A glutamate sits among the alanines and leucines of a helix on the target, a DUF305 domain-containing protein from Geodermatophilaceae. The binder is a nanobody modelled against this helical face. All structures here are computed, and each outcome reflects a prediction about the interface, with no measurement of affinity behind it.

Target sequence: MILGDELRELPGPQHDGGPDTAADLRKMALHLETAAVLEMKARRTTDPAQVATLRRRAEQRRRQAARLRARLAASGAAVPGPVRSR

Starting nanobody: EVQLVESGGGLVQPGGSLRLSCAASGFLFLFLAMSWVRQAPGKGLEWVATILGLPGLTDYVDSVKGRFTISRDNAKKSLYLQMNSLRAEDTAVYYCAKGDLWRGYYAFDYRGQGTLVTVSS

Predicted structure:
């Protein structure tokens, strides 16, 4: 269900929101693919310590992707007006 | 709307070959992993193969390694499965699937209606 909604909301940069949105989408996708590559490698690795390292690195990549997903969601939540106080 | 349409199934003799195609629309095909999954009569779904969007790295279930090749054409938003040296146990409905890398590279969130492959003398 969630992914179907994401697809309907991501037919390109959100509202032509500019290059930062497109760059964030690319970075998120790259982190997720890198996590997949690390997991594929772990399946072919027999040393348990190396498996643990590969899976930890995959998890780190998914966390980086999640931060980008949260940033994109906040941008799509109709943030009011121009930048204000920090 | 996500749409995945498989084609190319049919009846083939053991040792024969088939090429399956999948036309995809309604999502960012370039950035997503794509998979083939299959369901033999009376059995559950089995992951067959995955190809990543970037850099196009592939992986397969052990029973098809060396016989099946997954590929994609990003410009045509199409996914393919070349199946060689087919065996009776490959008989199944084959589905094109949109990957869900948040859950792992065999995971998927959508599949098409499927195309039937029957391997029989």
């Amino acid at each position: 269900m969630i992914l179907g909604d994401e697809l309907r909301e991501l037919p390109g940069p959100q509202h032509d929101g500019g290059p930062d949105t497109a760059a964030d989408l690319r970075k998120m996708a790259l982190h997720l693919e890198t996590a997949a590559v690390l997991e594929m490698k772990a399946r072919r690795t027999t040393d348990p310590a190396q498996v643990a390292t590969l899976r930890r690195r995959a998890e780190q990549r998914r966390r980086q992707a999640a931060r980008l997903r949260a940033r994109l969601a906040a941008s799509g939540a109709a943030v009011p007006g121009p930048v204000r106080s920090r | 709307e996500v749409q995945l349409v498989e084609s190319g199934g049919g009846l083939v003799q053991p040792g024969g070959s088939l090429r399956l195609s999948c036309a995809a629309s309604g999502f960012l095909f370039l950035f997503l992993a794509m998979s083939w999954v299959r369901q033999a009569p009376g059995k559950g779904l089995e992951w067959v193969a995955t190809i990543l969007g970037l850099p196009g790295l592939t992986d397969y279930v052990d029973s098809v390694k060396g016989r099946f090749t997954i590929s994609r054409d990003n410009a045509k938003k199409s996914l393919y499965l070349q199946m060689n040296s087919l065996r009776a146990e490959d008989t199944a409905v084959y589905y094109c699937a949109k990957g869900d890398l948040w859950r792992g590279y065999y995971a998927f969130d959508y599949r098409g209606q499927g195309t039937l492959v029957t391997v029989s003398s």

Numbering runs sequentially along each chain and follows no antibody scheme. The glutamate, target Glu33, hydrogen-bonds to the CDR2 backbone at binder Gly53 and Leu54. Farther along the helix, target Met40 and Arg43 meet both CDR2 and CDR3. Each trial changes the working design, meaning the best nanobody so far.

Trial 1 makes L101I in CDR3, where the leucine rests against target Leu32 and Glu33. The variant scores below the working design. It has no reliable pose, so the reason is a guess: branching next to the backbone may fit poorly against the helix.

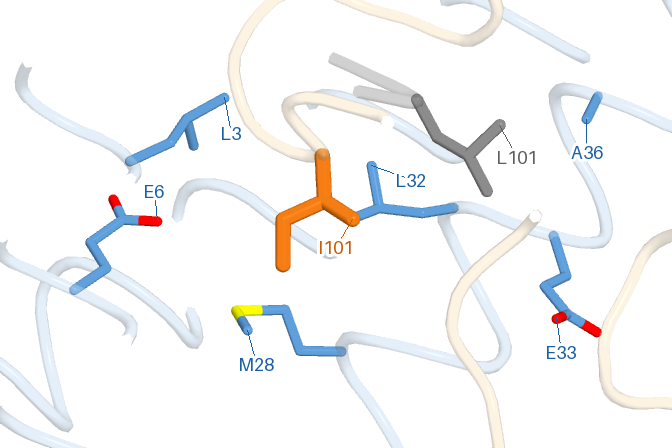
L101I overlaid on the earlier pose near target Leu32 and Glu33, with the old side chain gray, the new one orange and target residues blue. In every panel, a dashed line is a polar contact in that particular model; the text goes by what most predictions agree on, which may be fewer bonds.

Trial 2, D100M, replaces a CDR3 aspartate that makes no consistent contact with the target. Predicted affinity is far lower. The model cannot place the variant with confidence, and direct contacts offer no explanation, though the aspartate may help shape the loop.

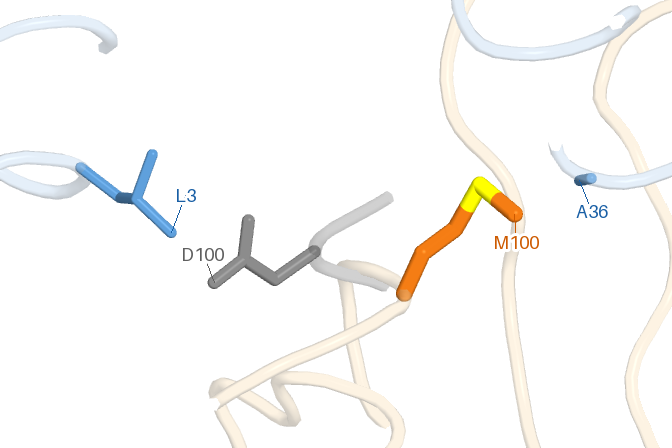
D100M overlaid on the earlier pose, with target Leu3 and Ala36.

In trial 3, D59E lengthens a CDR2 side chain that lies against target Met40 and forms salt bridges with Arg43 and Arg44. This is predicted to destabilize the complex greatly, and no dependable pose emerges. Since the charge is unchanged, the position of the carboxylate probably matters.

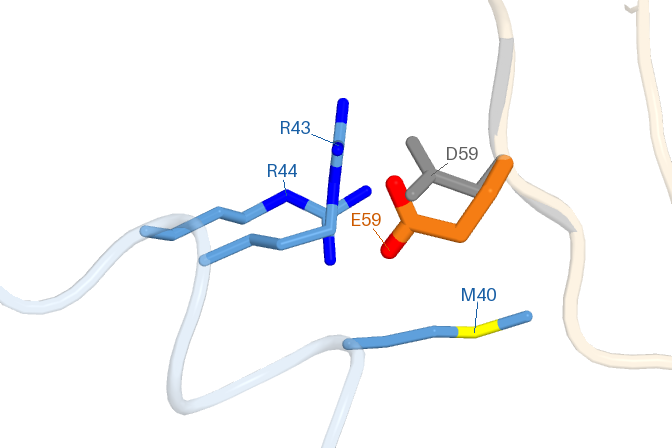
D59E overlaid on the earlier pose, with target Met40, Arg43 and Arg44.

Trial 4 is W102G, at a CDR3 tryptophan spanning target Met28, Leu32, Ala65, Ala66 and Arg69. It scores far below the working design and leaves the binding geometry uncertain. Glycine presumably gives up the ring's broad packing surface and also loosens the loop.

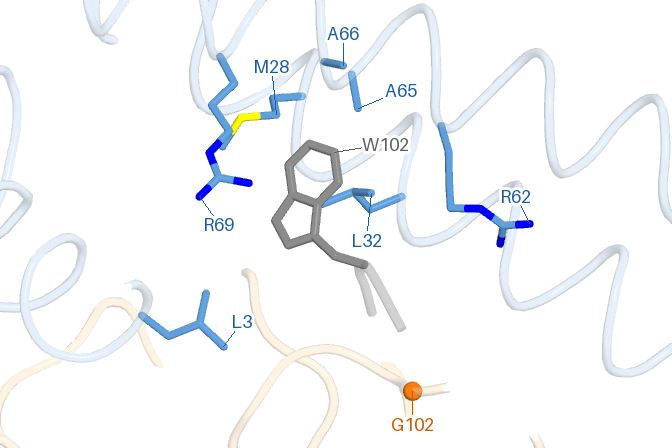
W102G overlaid on the earlier pose, with target Met28, Leu32, Ala65, Ala66 and Arg69.

Trial 5 returns with L101V to the leucine touching target Leu32 and Glu33. The change is predicted to weaken binding, again without a trustworthy pose. Valine and isoleucine both branch at the beta carbon, which suggests that leucine's more distant branch suits this spot.

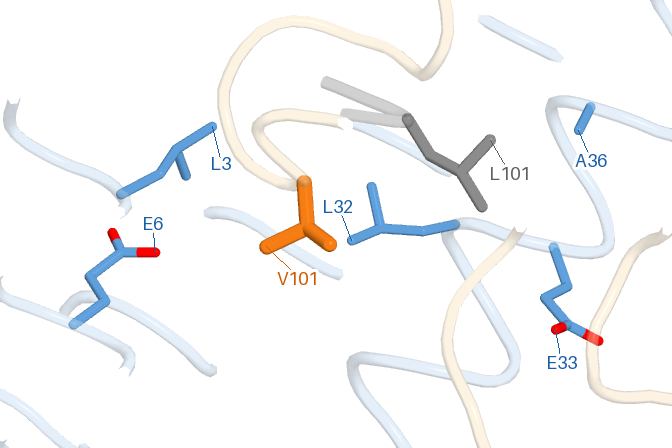
L101V overlaid on the earlier pose, with target Leu32, Glu33 and Ala36.

Trial 6 makes L57I in CDR2, where the leucine covers target Val37 and Met40. Predicted affinity is higher, and the change is carried forward. Isoleucine only grazes those residues, but the nanobody shifts: its Asp62 pairs with target Arg43 and its Tyr105 reaches target Ala36. Meanwhile binder Tyr106 leaves that arginine and the like-charged binder Lys65 approaches it. The benefit may come from the overall repositioning.

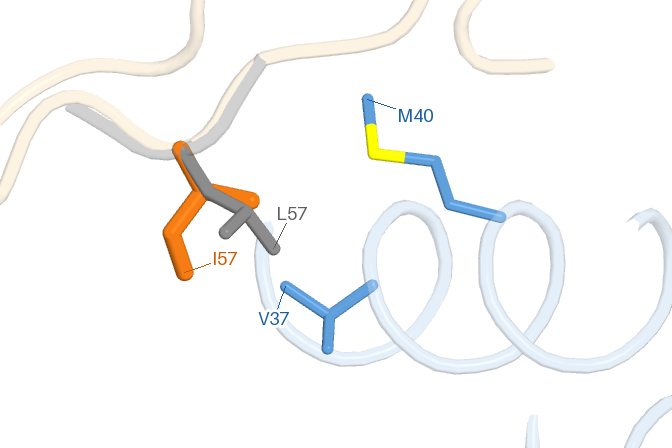
L57I beside target Val37 and Met40, with the old binder overlaid on the new pose.

Trial 7, Y105P, replaces a CDR3 tyrosine that lies along target Ala36, Glu39 and Met40 and hydrogen-bonds to Arg43. It scores below the working design. Proline keeps only the Ala36 and Glu39 contacts, and the pose moves. Binder Leu52 and Gly53 lose their hold on target Glu33, and binder Asp59 its salt bridge to target Arg43, so the cost may lie partly in CDR2.

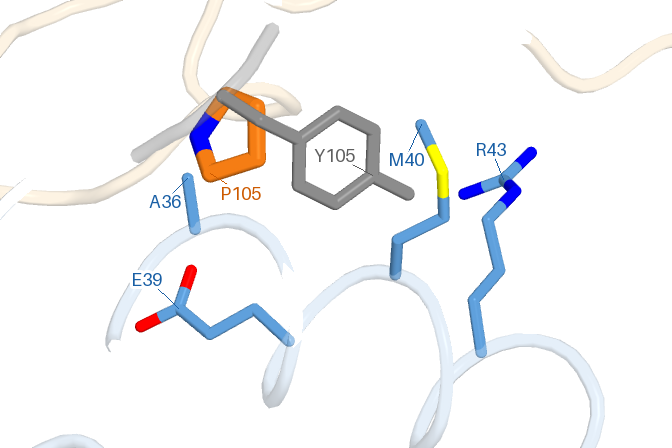
Y105P with target Ala36, Glu39, Met40 and Arg43.

In trial 8, D109Q neutralizes a CDR3 aspartate that just brushes target Val83. It is predicted to weaken binding sharply, and the variant cannot be placed reliably. So faint a contact does not explain so large an effect.

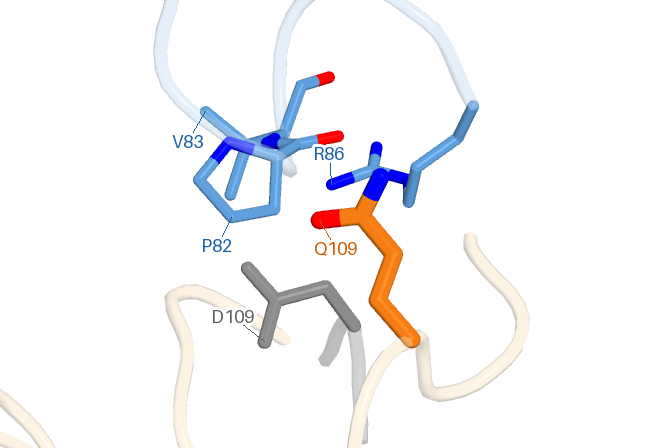
D109Q overlaid on the earlier pose, with target Pro82, Val83 and Arg86.

Trial 9 is P55T, at a CDR2 proline with no persistent target contact. The change is predicted to stabilize the complex greatly and joins the working design. Threonine hydrogen-bonds to target Glu33 through both backbone and side chain. Binder Phe31 and Leu54 also settle against target Ala29, and binder Ile57 against target Val37. Proline has neither an amide hydrogen nor a hydroxyl, so threonine probably helps by extending the cradle of donors around the carboxylate.

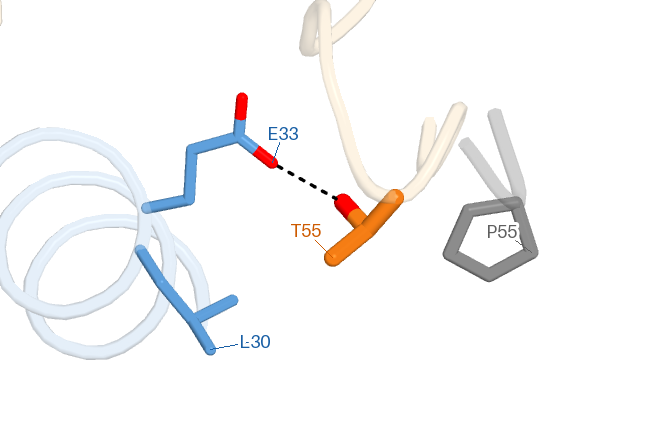
P55T with target Leu30 and Glu33.

Trial 10 makes L52Y in CDR2, where the leucine sits against target Glu33 and Ala36. Predicted affinity is much lower. Tyrosine keeps those contacts and adds target Val37, but binder Gly53 loses its bond to Glu33, and binder Asp59 and Tyr60 lose their polar links to target Arg43. The larger ring may push the loop out of alignment.

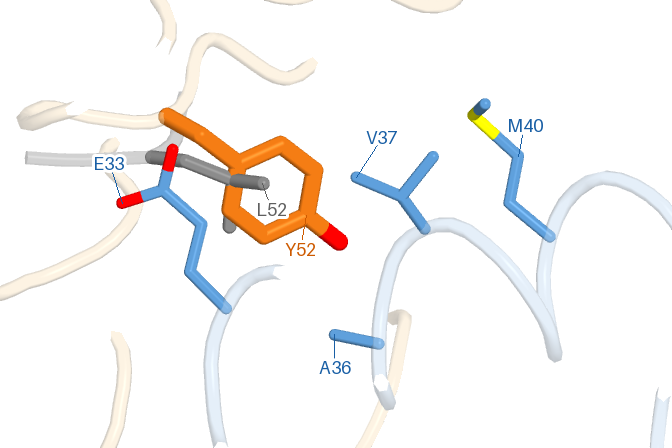
L52Y with target Glu33, Ala36, Val37 and Met40.

Trial 11, T58I, alters a CDR2 threonine that has no regular partner on the target. The variant scores below the working design. Isoleucine finds no partner either, yet the pose shifts, parting binder Leu52 from target Ala36 and breaking the bonds from binder Asp59 and Tyr60 to target Arg43. The threonine may help position its neighbours.

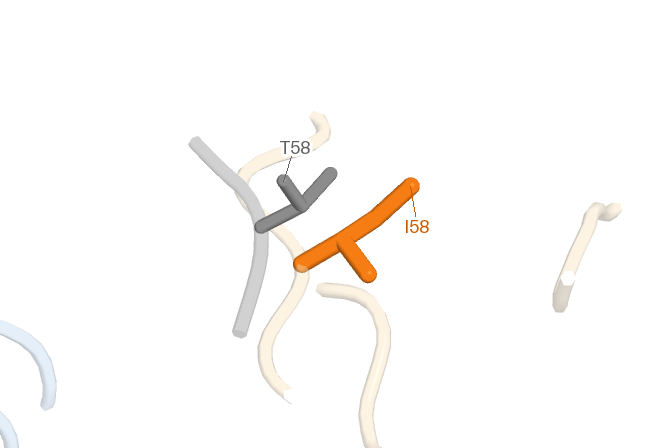
T58I, with no target residue near enough to be drawn.

In trial 12, D109P replaces the CDR3 aspartate, which now lightly touches target Pro82. This is predicted to destabilize the complex. Proline makes no lasting contact, and in the shifted pose binder Tyr105 loses target Ala36 and its hydrogen bond to Arg43. Taken with D109Q, this suggests that the aspartate supports the conformation of CDR3.

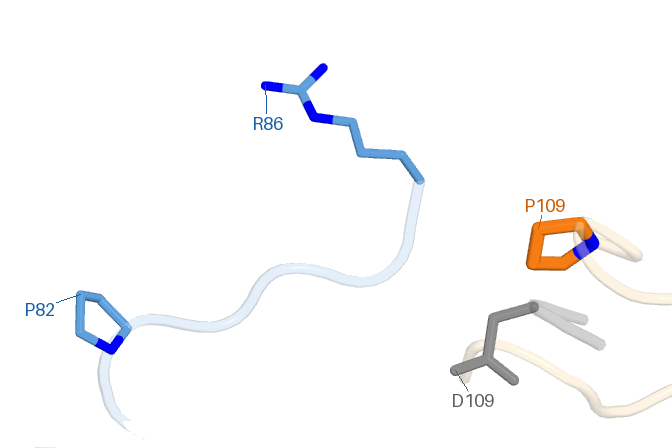
D109P with target Pro82 and Arg86.

Trial 13 is L52S, at the leucine lying on target Glu33 and Ala36. It scores far below the working design. Serine hydrogen-bonds to Glu33 but gives up Ala36, and as the nanobody moves, its Tyr60 and Tyr105 lose their bonds to target Arg43. With tyrosine also disfavored, the position seems to need a medium-sized hydrophobic spacer.

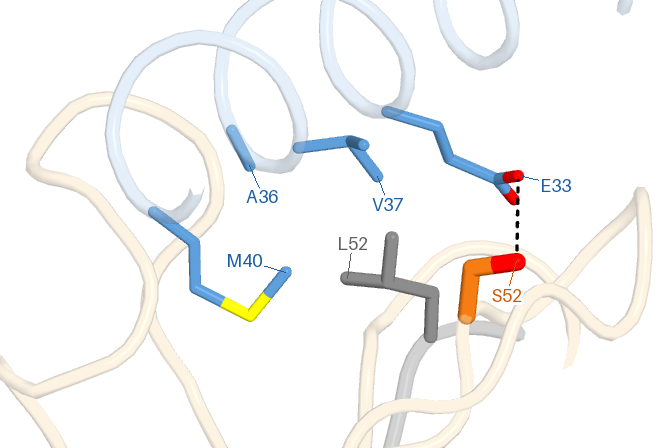
L52S with target Glu33, Ala36, Val37 and Met40.

Trial 14 makes L54I in CDR2, where the leucine contacts target Arg26, Ala29, Leu30 and Glu33 and bonds to Glu33 through its backbone. Predicted affinity is lower. Isoleucine retains all of this, but the pose shifts and binder Tyr60 and Tyr105 lose their hydrogen bonds to target Arg43. Beta branching may tilt the nanobody enough to disturb the other end of the site.

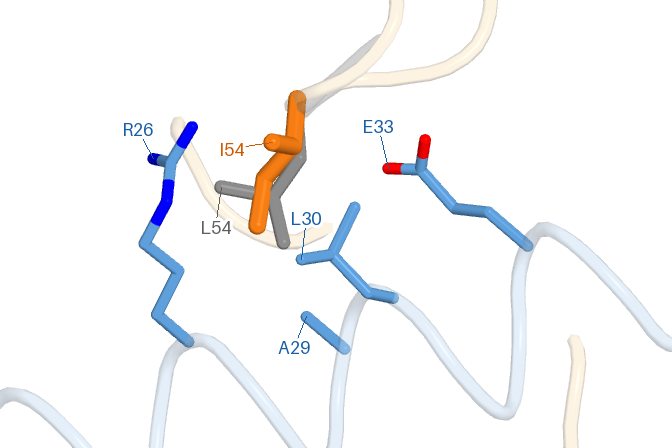
L54I beside target Arg26, Ala29, Leu30 and Glu33, with the old binder overlaid on the new pose.

Trial 15, W102R, exchanges the tryptophan now resting on target Leu32, Ala65, Ala66 and Arg69. The change is predicted to weaken binding. In a shifted pose, arginine touches only target Arg69 and Pro82. Like glycine, it probably cannot replace a flat ring on this largely nonpolar patch, and it also brings like charges together.

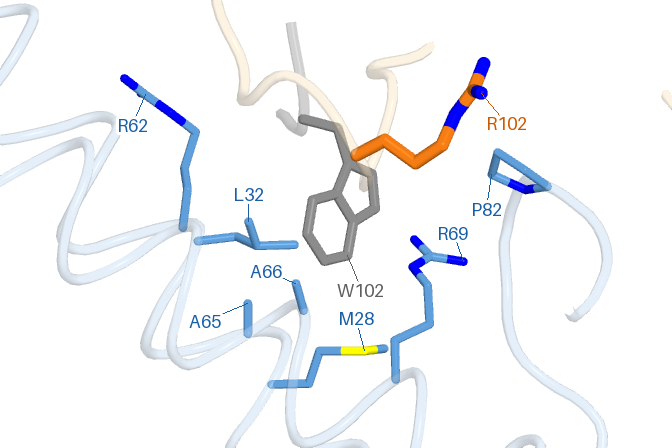
W102R with target Leu32, Ala65, Ala66, Arg69 and Pro82.

Trial 16 repeats Y105P, with the tyrosine still along target Ala36, Glu39 and Met40 and bonded to Arg43. The variant scores above the working design and replaces it. Proline gives up the hydrogen bond but keeps the packing, including Met40, while binder Tyr106 comes to rest on target Arg43. Only P55T separates this sequence from that of trial 7, so a firmer grip on target Glu33 plausibly lets the compact ring fit without dislodging CDR2.

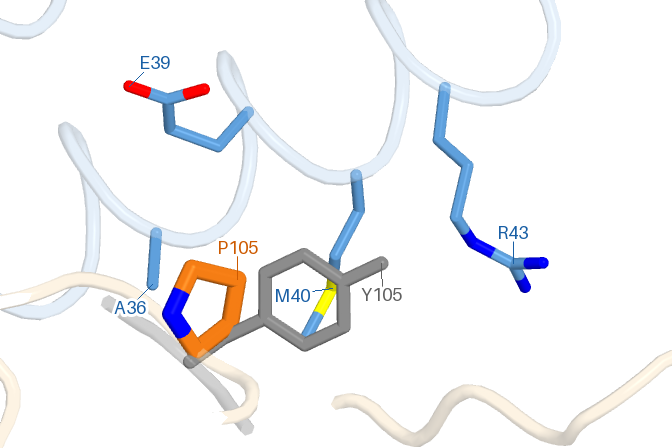
Y105P with target Ala36, Glu39, Met40 and Arg43.

In trial 17, F31M replaces a CDR1 phenylalanine touching target Leu25, Arg26 and Ala29. Predicted affinity is essentially unchanged, and phenylalanine stays. Methionine keeps Leu25 and Ala29 but not Arg26, and binder Tyr60 loses its backbone bond to target Arg43. This edge of the site appears to accept either hydrophobic shape.

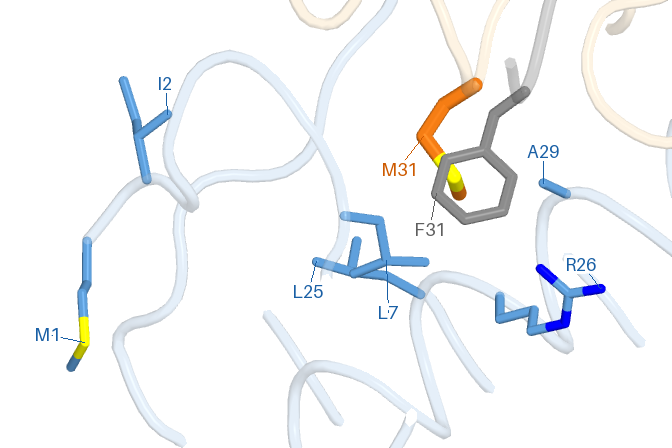
F31M with target Leu25, Arg26 and Ala29.

The best design overall is P55T+L57I+Y105P, which scores far above the starting nanobody and has a confidently predicted interface.

Final sequence: EVQLVESGGGLVQPGGSLRLSCAASGFLFLFLAMSWVRQAPGKGLEWVATILGLTGITDYVDSVKGRFTISRDNAKKSLYLQMNSLRAEDTAVYYCAKGDLWRGPYAFDYRGQGTLVTVSS

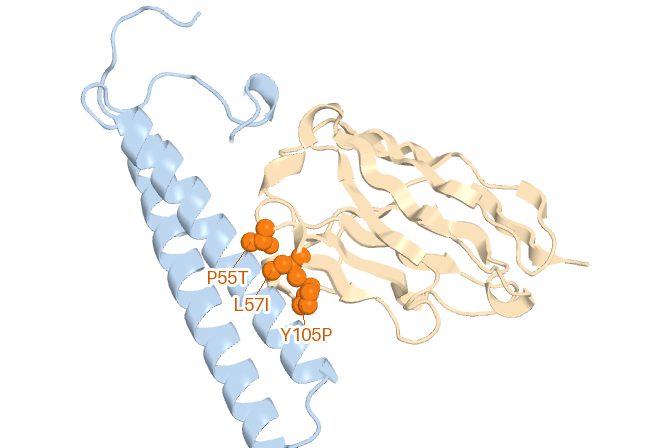
The whole final complex, with the target pale blue, the binder pale orange and the side chains that differ from the start as orange spheres.

The predictions favor a binder that surrounds target Glu33 with hydrogen-bond donors, here the backbone of binder Gly53, Leu54 and Thr55 and the threonine's hydroxyl. Around this centre they favor closely fitted hydrophobic side chains: leucine at binder positions 52, 54 and 101, isoleucine at 57, phenylalanine or methionine at 31, and tryptophan at 102 to cover the patch around target Leu32 and Ala65. Toward target Met40 and Arg43, they prefer the short acid of binder Asp59, supported by the Tyr60 backbone and Tyr106. Proline at binder position 105 is favored only once Thr55 is present.

The changes to avoid, by these predictions, are beta branching at binder positions 54 and 101, a bulky or small polar residue at 52, a longer acid at 59 and loss of the ring at 102. Binder Thr58, Asp100 and Asp109 are also best kept, since every replacement tried scores lower even though they have little or no contact with the target.